The target is a cadherin domain of human Cadherin EGF LAG seven-pass G-type receptor 3.

Target sequence: VSTPFQVSVLENAPLGHSVIHIQAVDADHGENARLEYSLTGVAPDTPFVINSATGWVSVSGPLDRESVEHYFFGVEARDHGSPPLSASASVTVTVLDVNDNRPEF

Starting antibody Fv, numbered sequentially along each chain: VH: EVQLVESGGGLVQPGGSLRLSCAASGFTSDFYFMHWVRQAPGKGLEWVGLINSLNLRTIYDPKFQDRATISADNSKNTAYLQMNSLRAEDTAVYYCARQEGPYMDYWGQGTLVTVSS VL: DIQMTQSPSSLSASVGDRVTITCRASRDIYDYLNWYQQKPGKAPKVLIYYADELLEGVPSRFSGSGSGTDYTLTISSLQPEDFATYYCLQIANPPQTFGQGTKVEIK

Here is the predicted structure of the unmutated complex.
Amino acid sequence: VSTPFQVSVLENAPLGHSVIHIQAVDADHGENARLEYSLTGVAPDTPFVINSATGWVSVSGPLDRESVEHYFFGVEARDHGSPPLSASASVTVTVLDVNDNRPEF
Amino acid sequence: EVQLVESGGGLVQPGGSLRLSCAASGFTSDFYFMHWVRQAPGKGLEWVGLINSLNLRTIYDPKFQDRATISADNSKNTAYLQMNSLRAEDTAVYYCARQEGPYMDYWGQGTLVTVSS
Amino acid sequence: DIQMTQSPSSLSASVGDRVTITCRASRDIYDYLNWYQQKPGKAPKVLIYYADELLEGVPSRFSGSGSGTDYTLTISSLQPEDFATYYCLQIANPPQTFGQGTKVEIK
């Protein structure tokens, strides 16, 4: 998918909070294909992680809106073929301020 | 199929130290938080702290921060809790609990630490 | 630190009773509260996360509600296997803090 994924998260989101589910479809292998997900374009201290088997992006560290209001990173889904094939997506995460009242959808 | 097993509990004199282990097996995710939670006999649950499996950063309840150290050895699938300067009030069953989502989904059976002179 | 005050500390009830357990936080925790059940001699087991999200496999007689600082666990029709101690846990801000627990006993 070429369109970036957009999602918001509160700055006080707890550790382990589920942010977004990125799923790729491997048409050559169908629903039984095993895809490996990874984050790309991230700093070592990024507060996000992706489950390599499921594609769930979760909060892995504290969020500080005063330091970083927006996070930009890629997600790569890669099969284990010969040769391996991959797809990429872009994700933007906006950190919302809890001190400005309730989050909006 | 998944299992967490704590070990290293036992009898310790006041002022002593102990290192508890939490051995994991059967898990497939590389990312999790490992928590340590304790429970004095007949009392409630008390959170000690956690470690992030990927970057090994730790967070502690301030009550324990100067005498507790949580660590992990990913090559052995094992997390550790080192407690120093033990007191009678540290007598408790110590649990490790693994968090892969928004809650602690997997718990060990606990290991008893008794601090007595 | 966020303090959690859980009430009652114990209660006696009969099978079929409606049971209500409350937790009050010392400040807003934004629904970041989980409920755990613990039976004697066993490790705790999560029932509800984010105040009202029931885990798969947990009986529908369990429900959670509340917002802000006040949260409630309800068992609509108590069953024999529900006699246990229940804990809330706030996960909004470290250190994570449990309520002191509510022991539900057979009357």
């Amino acid at each position: 998918v070429s369109t970036p994924f957009q999602v918001s998260v509160l700055e006080n989101a707890p550790l382990g909070h589920s942010v977004i589910h990125i799923q790729a479809v491997d048409a050559d292998h169908g629903e039984n294909a095993r895809l490996e997900y990874s984050l790309t374009g991230v700093a070592p201290d990024t507060p996000f992680v992706i489950n390599s088997a499921t594609g769930w992006v979760s909060v892995s560290g504290p969020l500080d809106r005063e330091s970083v209001e927006h996070y930009f990173f890629g997600v790569e889904a890669r099969d284990h073929g010969s040769p391996p094939l991959s797809a990429s997506a872009s994700v933007t995460v906006t950190v919302l301020d809890v001190n400005d009242n309730r989050p909006e959808f | 199929e998944v299992q967490l097993v704590e070990s290293g509990g036992g009898l310790v004199q006041p002022g002593g130290s102990l290192r508890l282990s939490c051995a994991a097996s059967g898990f497939t995710s590389d990312f999790y938080f490992m928590h340590w939670v304790r429970q004095a006999p007949g009392k409630g649950l008390e959170w000690v702290g956690l470690i992030n499996s990927l970057n090994l950063r730790t967070i502690y309840d301030p009550k324990f921060q100067d005498r507790a150290t949580i660590s992990a050895d990913n090559s052995k699938n094992t997390a550790y809790l080192q407690m120093n300067s033990l007191r009678a009030e540290d007598t408790a069953v110590y649990y490790c609990a693994r968090q892969e989502g928004p809650y602690m989904d997997y718990w060990g059976q606990g290991t008893l630490v008794t601090v007595s002179s | 630190d966020i303090q959690m005050t859980q009430s009652p500390s114990s209660l006696s009830a009969s099978v079929g009773d409606r049971v209500t357990i409350t937790c009050r936080a010392s400040r807003d925790i934004y629904d970041y509260l989980n409920w755990y059940q613990q039976k004697p001699g066993k490790a705790p087991k999560v029932l509800i996360y984010y105040a009202d999200e029931l885990l798969e496999g947990v009986p529908s007689r369990f429900s959670g509600s509340g917002s802000g600082t006040d949260y409630t666990l309800t068992i609509s029709s108590l069953q024999p296997e529900d006699f246990a101690t229940y804990y809330c846990l706030q996960i909004a801000n470290p250190p994570q803090t449990f309520g002191q627990g509510t022991k539900v006993e057979i009357k």

All structures and binding changes here come from a model's predictions of each variant's interface, and none is measured.

## Trial 1: VL Y50F

VL Y50, in CDR-L2, rests against target P14 and H17 and hydrogen bonds to that histidine. Is Y50F a stronger or weaker binder than the starting design?

Much weaker, by prediction, and the model cannot place the antibody reliably. Phenylalanine lacks only the hydroxyl, which suggests that the bond to target H17 matters.

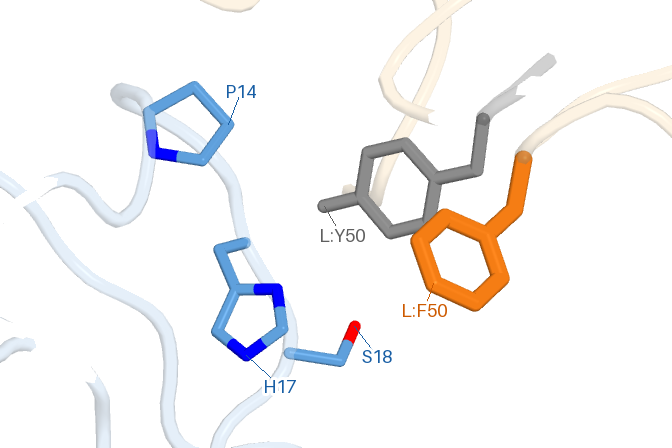
VL Y50F near target P14, H17 and S18, with the old side chain gray, the new one orange and the target blue. Each close-up shows one of several predicted models, with close polar atoms joined by dashes; the text goes by what most predictions agree on, which may be fewer bonds.

## Trial 2: VH F33K + I59W

VH F33, in CDR-H1, lies against target L15 and S60, while VH I59, in CDR-H2, grazes L15. Is F33K + I59W worth pursuing?

No, predicted binding falls sharply, with no trustworthy pose. A charge beside a leucine and a bulky tryptophan are both plausible problems, but their effects cannot be separated.

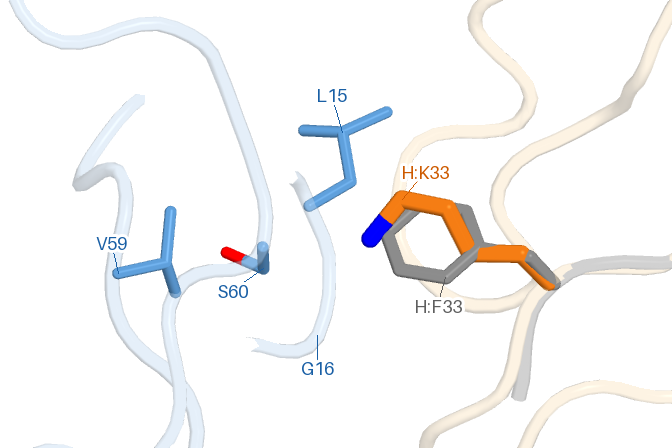
VH F33K, laid onto the earlier design's pose, with target L15, G16, V59 and S60.

## Trial 3: VH G101S

VH G101, in CDR-H3, brushes target L15 and G16. What does G101S do to the interaction?

Nothing notable in the model. Serine just reaches target G16, apparently fitting without adding anything useful. The starting sequence remains the working design.

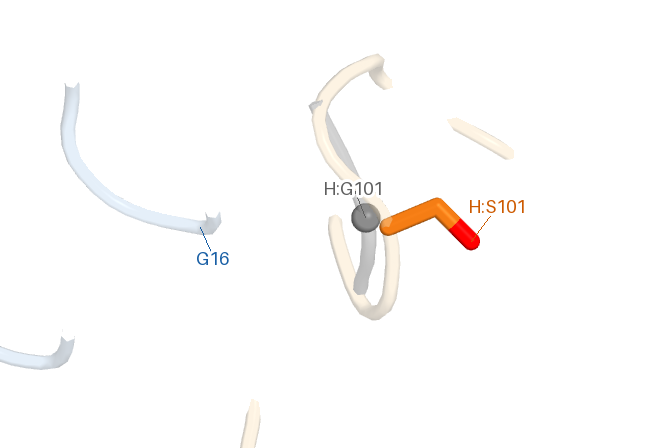
VH G101S beside target G16.

## Trial 4: VH L50V

VH L50, in CDR-H2, presses against target L15. Does L50V make a stronger or weaker binder?

Stronger, the model predicts, and it joins the working design. Valine makes only light contact with target L15, so extra contact here is not the explanation. A shorter hydrophobic side chain may let the surrounding residues settle closer.

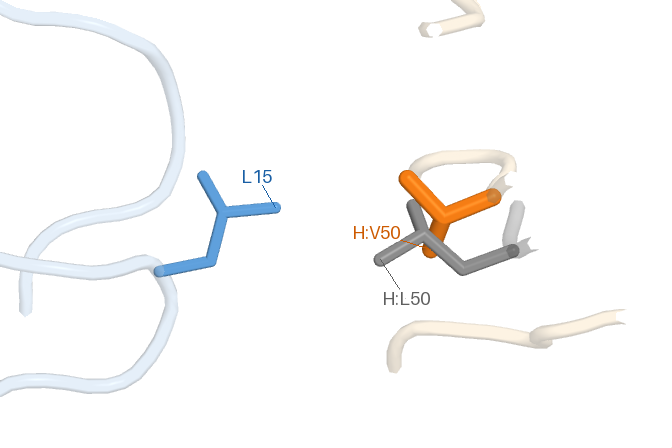
VH L50V beside target L15.

## Trial 5: VH I59V

In the working design, VH I59 now sits against target P62. Is I59V worth pursuing?

No, it is predicted to bind far worse. Valine, one carbon shorter, keeps no lasting contact with the target. Isoleucine's extra reach probably supplies a useful nonpolar contact with the proline ring.

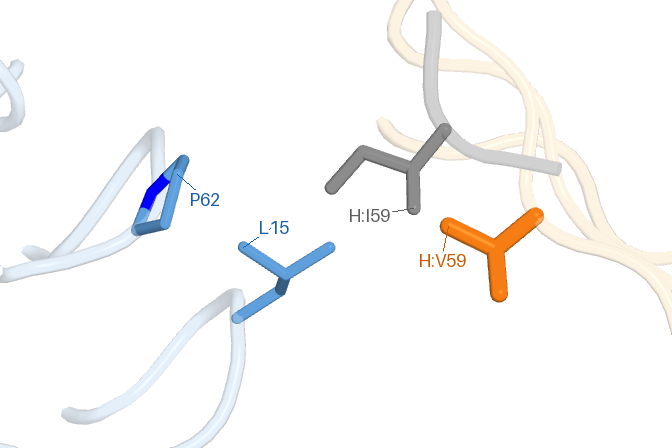
VH I59V with target L15 and P62.

## Trial 6: VH G101N

VH G101 now skims only target G16. How does G101N affect the interaction?

The modelled interaction holds, and glycine stays. Asparagine finds no steady partner, although neighboring VH P102 settles against target G16. As with serine, this side chain seems to contribute little.

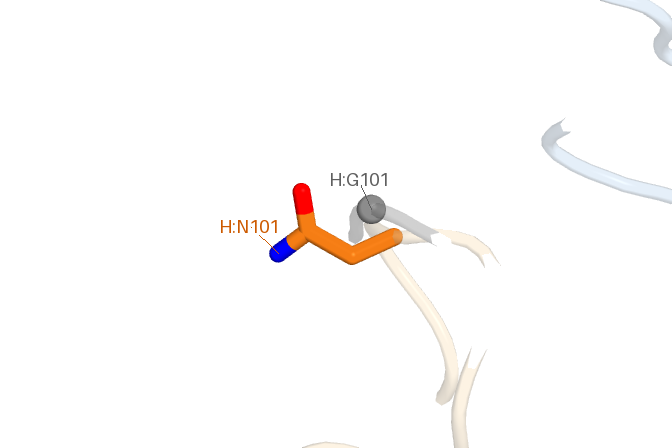
VH G101N, with no target residue close enough to be drawn.

## Trial 7: VL Y32R

VL Y32, in CDR-L1, covers the target loop at N12, A13 and P14. Is Y32R stronger or weaker than the working design?

Far weaker in the prediction, which yields no dependable pose. A flexible, charged arginine is probably a poor substitute for a flat ring on this uncharged stretch.

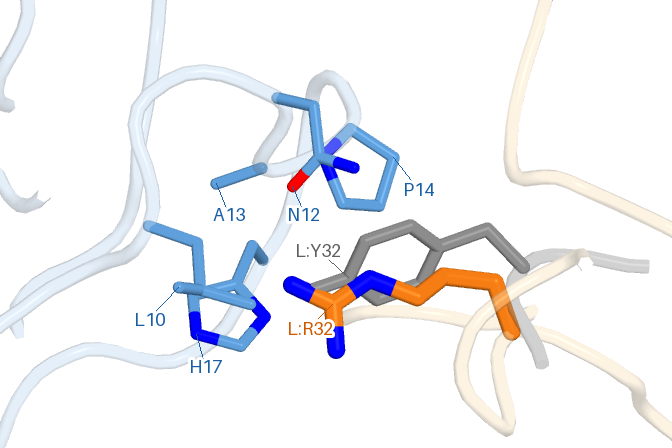
VL Y32R with target L10, N12, A13, P14 and H17.

## Trial 8: VL Y32T

Y32T puts a small polar residue in place of the same VL tyrosine over target N12, A13 and P14. Is it worth pursuing?

No, expected binding drops steeply. Threonine reaches only target P14, and VL Y50 loses its packing against target H17. The ring may both cover the loop and support its neighbor.

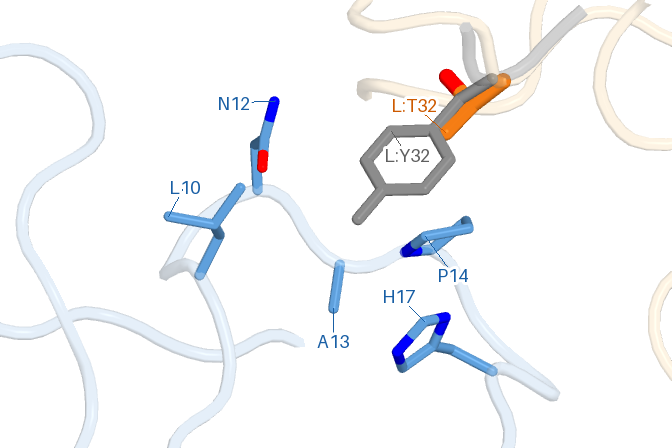
VL Y32T with target L10, N12, A13, P14 and H17.

## Trial 9: VL Y30H

VL Y30, also in CDR-L1, leans on target N12 and V98. What does Y30H do to the interaction?

It tightens the predicted interaction and is carried forward. Histidine keeps the contact with target V98, adds one with L10 and hydrogen bonds to N12. A smaller ring with polar nitrogens seems well suited to a spot where hydrophobic residues flank an amide.

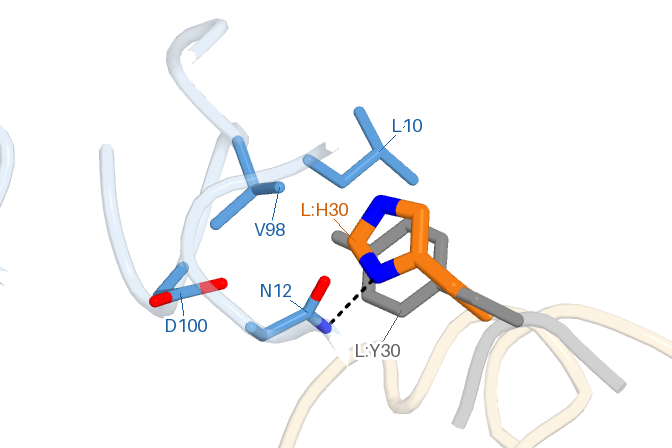
VL Y30H with target L10, N12, V98 and D100.

## Trial 10: VL A92S + P95R

In CDR-L3, VL A92 touches target N12, while VL P95 has no persistent target contact. Does A92S + P95R bind more strongly or more weakly?

More strongly, by prediction, so both mutations enter the working design. Serine keeps the contact with target N12 and adds a hydrogen bond, while arginine stays off the target. VL N93 now packs against target N12, pairs with it backbone to backbone, and bonds to the backbone of A13. VH L54 loses contact with target V49.

The new polar network probably explains the gain. Serine takes part directly, but removing proline could reshape the loop, so neither mutation gets sole credit.

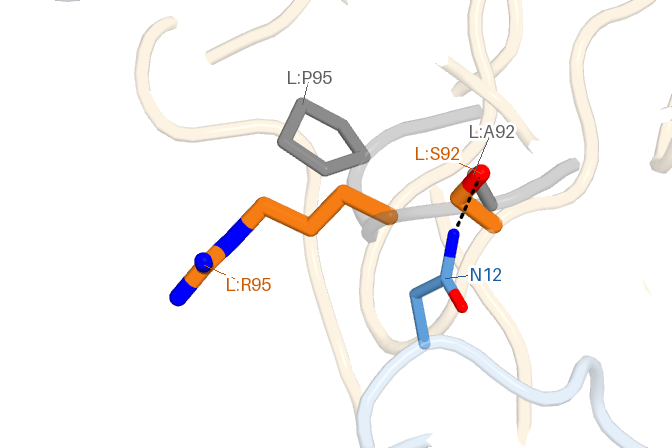
VL A92S + P95R with target N12.

## Trial 11: VH N52D + VL D28V

VH N52, in CDR-H2, hydrogen bonds to the backbone of target S60, and VL D28, in CDR-L1, grazes target N12. Is N52D + D28V worth pursuing?

Not for binding, which is predicted to be about unchanged, and neither is kept. Aspartate loses the bond and only brushes target S60, while valine still grazes N12. VH R57 gains a hydrogen bond to the backbone of target T46 and contact with P62, which may offset the loss.

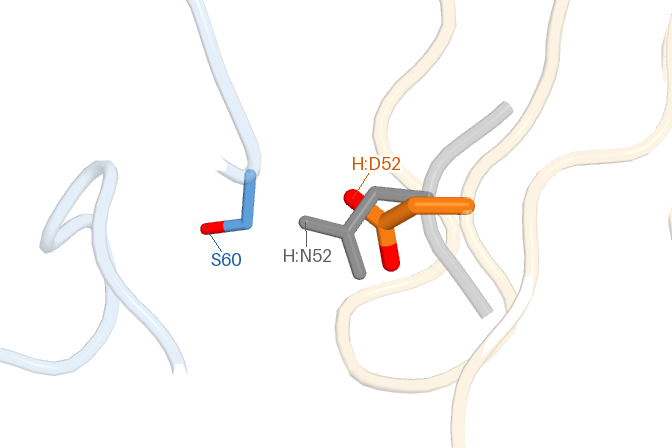
VH N52D beside target S60.

## Trial 12: VH G101E + VL P94R

VH G101 lightly touches target L15 and G16, and VL P94, in CDR-L3, just reaches target P62. What does G101E + P94R do to the interaction?

It loosens the modelled interaction. Glutamate finds no stable contact. Arginine bonds to the backbone of target L63, but VL N93 loses its packing and backbone pairing with target N12, along with a bond to the backbone of G61. Disturbing CDR-L3 may cost more than the new bond returns, though the glutamate could also contribute.

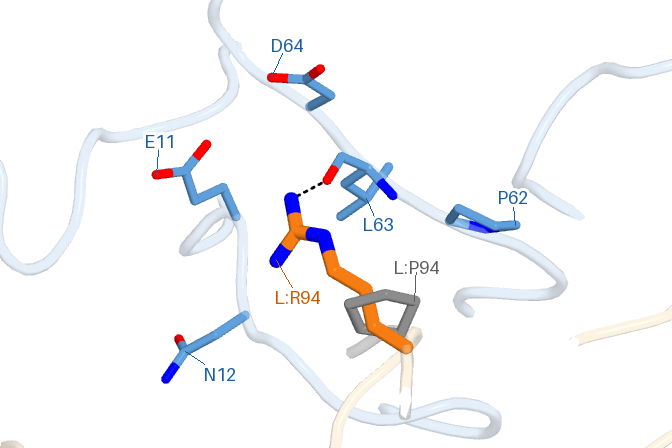
VL P94R with target E11, N12, P62, L63 and D64.

## Trial 13: VH V50M

VH V50 now nestles against target L15. Is V50M a stronger or weaker binder?

Much weaker, according to the model. Methionine still meets target L15, and VL P94 gains contact with target P62, so the contacts do not explain the drop. With valine ahead of both leucine and methionine, space here may be limited.

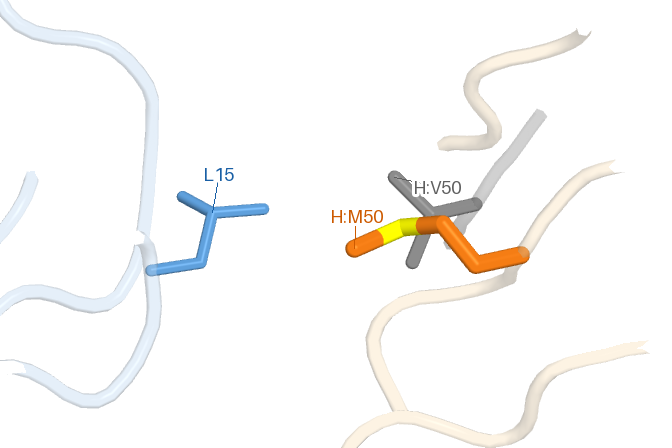
VH V50M beside target L15.

## Trial 14: VH R57K

VH R57, in CDR-H2, forms a salt bridge with target D45. Is R57K worth pursuing?

Not for binding: the prediction is about level, and arginine stays. Lysine keeps the charge but makes no steady contact, which suggests that this salt bridge adds little.

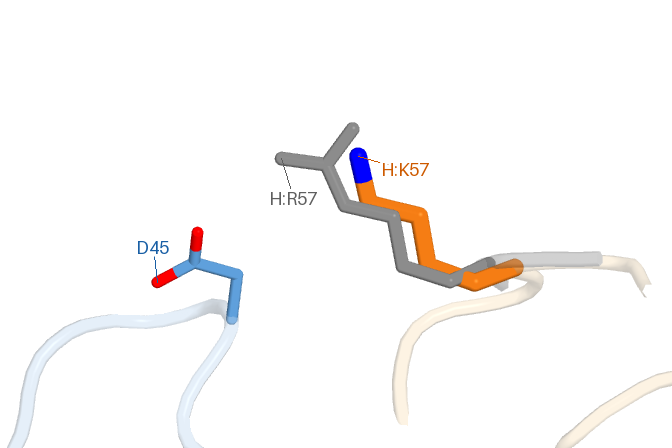
VH R57K near target D45.

## Trial 15: VL I91L

VL I91, in CDR-L3, rests on target P14. How does I91L change the interaction?

Hardly at all in the model, so isoleucine remains. Leucine meets the same proline, and nonpolar bulk of this size seems to serve with either branching pattern.

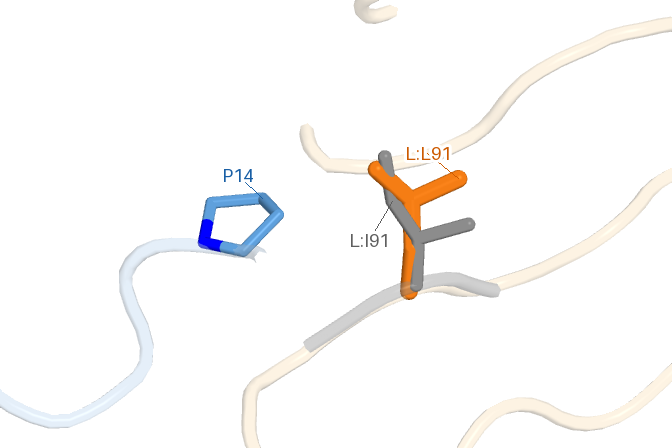
VL I91L beside target P14.

## Trial 16: VL Y32L

VL Y32 now spans target L10 as well as N12, A13 and P14. Is Y32L stronger or weaker than the working design?

Far weaker, the model predicts. Leucine retains only target N12 and P14. VL H30 loses target L10, and VL N93 loses its packing and backbone pairing with N12, although VL P94 gains target P62. Together with arginine and threonine, this suggests that tyrosine's broad ring matters, and that hydrophobicity alone cannot replace it.

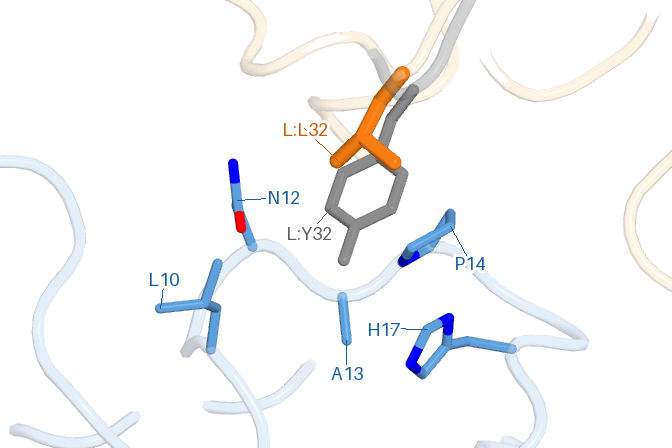
VL Y32L with target L10, N12, A13, P14 and H17.

## Trial 17: VH N52T

VH N52 holds its hydrogen bond to the backbone of target S60. Is N52T worth pursuing?

No, it is expected to bind worse. Threonine loses the bond and only skims target S60, while VH F33, L54 and R57 pick up packing with target G16, V49 and P62, respectively. The lost bond is a plausible cause. Aspartate gave it up without a net penalty, but that variant had a second mutation and a new hydrogen bond elsewhere.

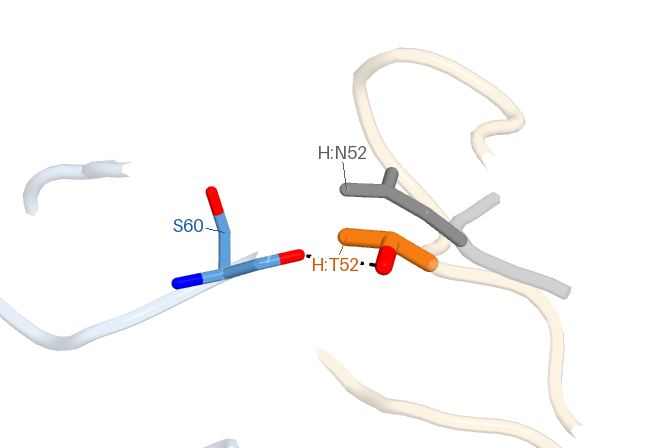
VH N52T beside target S60.

## Trial 18: VH P102N

VH P102, in CDR-H3, brushes target G16. What does P102N do to the interaction?

The predicted interaction holds about steady, and proline stays. Asparagine makes only glancing contact with target G16 and H17, probably too little to matter.

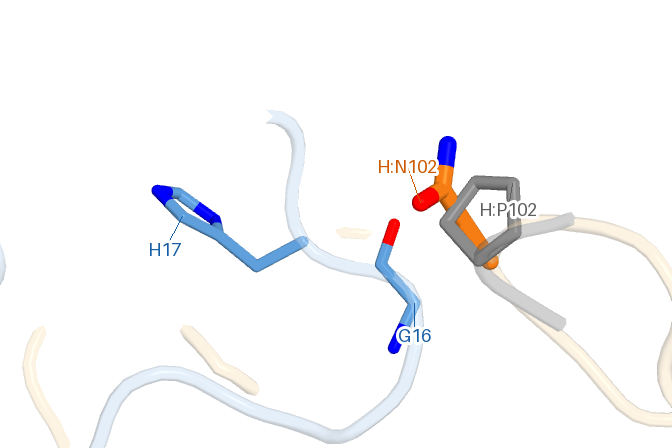
VH P102N near target G16 and H17.

## What this target wants

The best design comes from trial 10 and carries VH L50V with VL Y30H + A92S + P95R. It is predicted to bind far better than the start, with a confidently modelled interface.

Final sequence: VH: EVQLVESGGGLVQPGGSLRLSCAASGFTSDFYFMHWVRQAPGKGLEWVGVINSLNLRTIYDPKFQDRATISADNSKNTAYLQMNSLRAEDTAVYYCARQEGPYMDYWGQGTLVTVSS VL: DIQMTQSPSSLSASVGDRVTITCRASRDIHDYLNWYQQKPGKAPKVLIYYADELLEGVPSRFSGSGSGTDYTLTISSLQPEDFATYYCLQISNPRQTFGQGTKVEIK

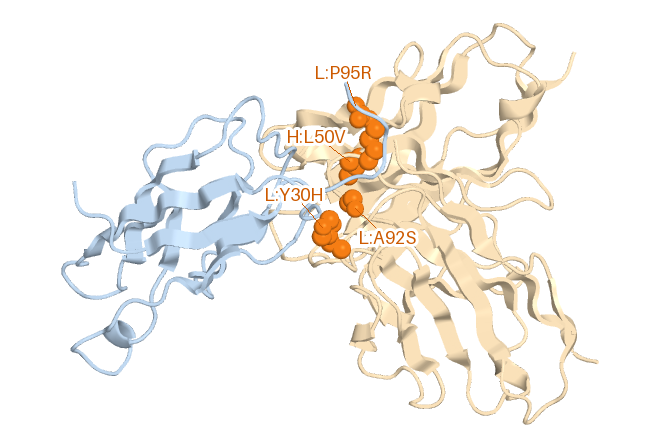
The final complex, with the target pale blue, the binder pale orange and the side chains that differ from the start as orange spheres.

The predictions favor a binder that grips the target loop from N12 to H17. On VL, that means tyrosine at 32 to cover the loop, tyrosine at 50 to hydrogen bond with target H17, and isoleucine or leucine at 91 against target P14. Around target N12, they favor hydrogen-bonding partners: VL H30, which also meets target L10 and V98, and a CDR-L3 carrying S92, N93 and R95, whose two mutations were only tested together.

On VH, they favor compact valine at 50 beside target L15, isoleucine at 59 to reach target P62, and asparagine at 52 for the backbone of target S60. VH F31 and F33 supply aromatic packing on target V49, S60 and L15, and VH N55 and Q99 bond to the backbones of target P44 and L15, though none was tested alone. VH 57, 101 and 102 tolerate the single mutations tried without predicted gain.

The predictions argue against replacing VL Y32 with arginine, threonine or leucine, removing the hydroxyl of VL Y50, lengthening VH V50 or shortening VH I59. They also disfavor the pairs VH F33K + I59W and VH G101E + VL P94R, and suggest avoiding changes that pull VL N93 away from target N12.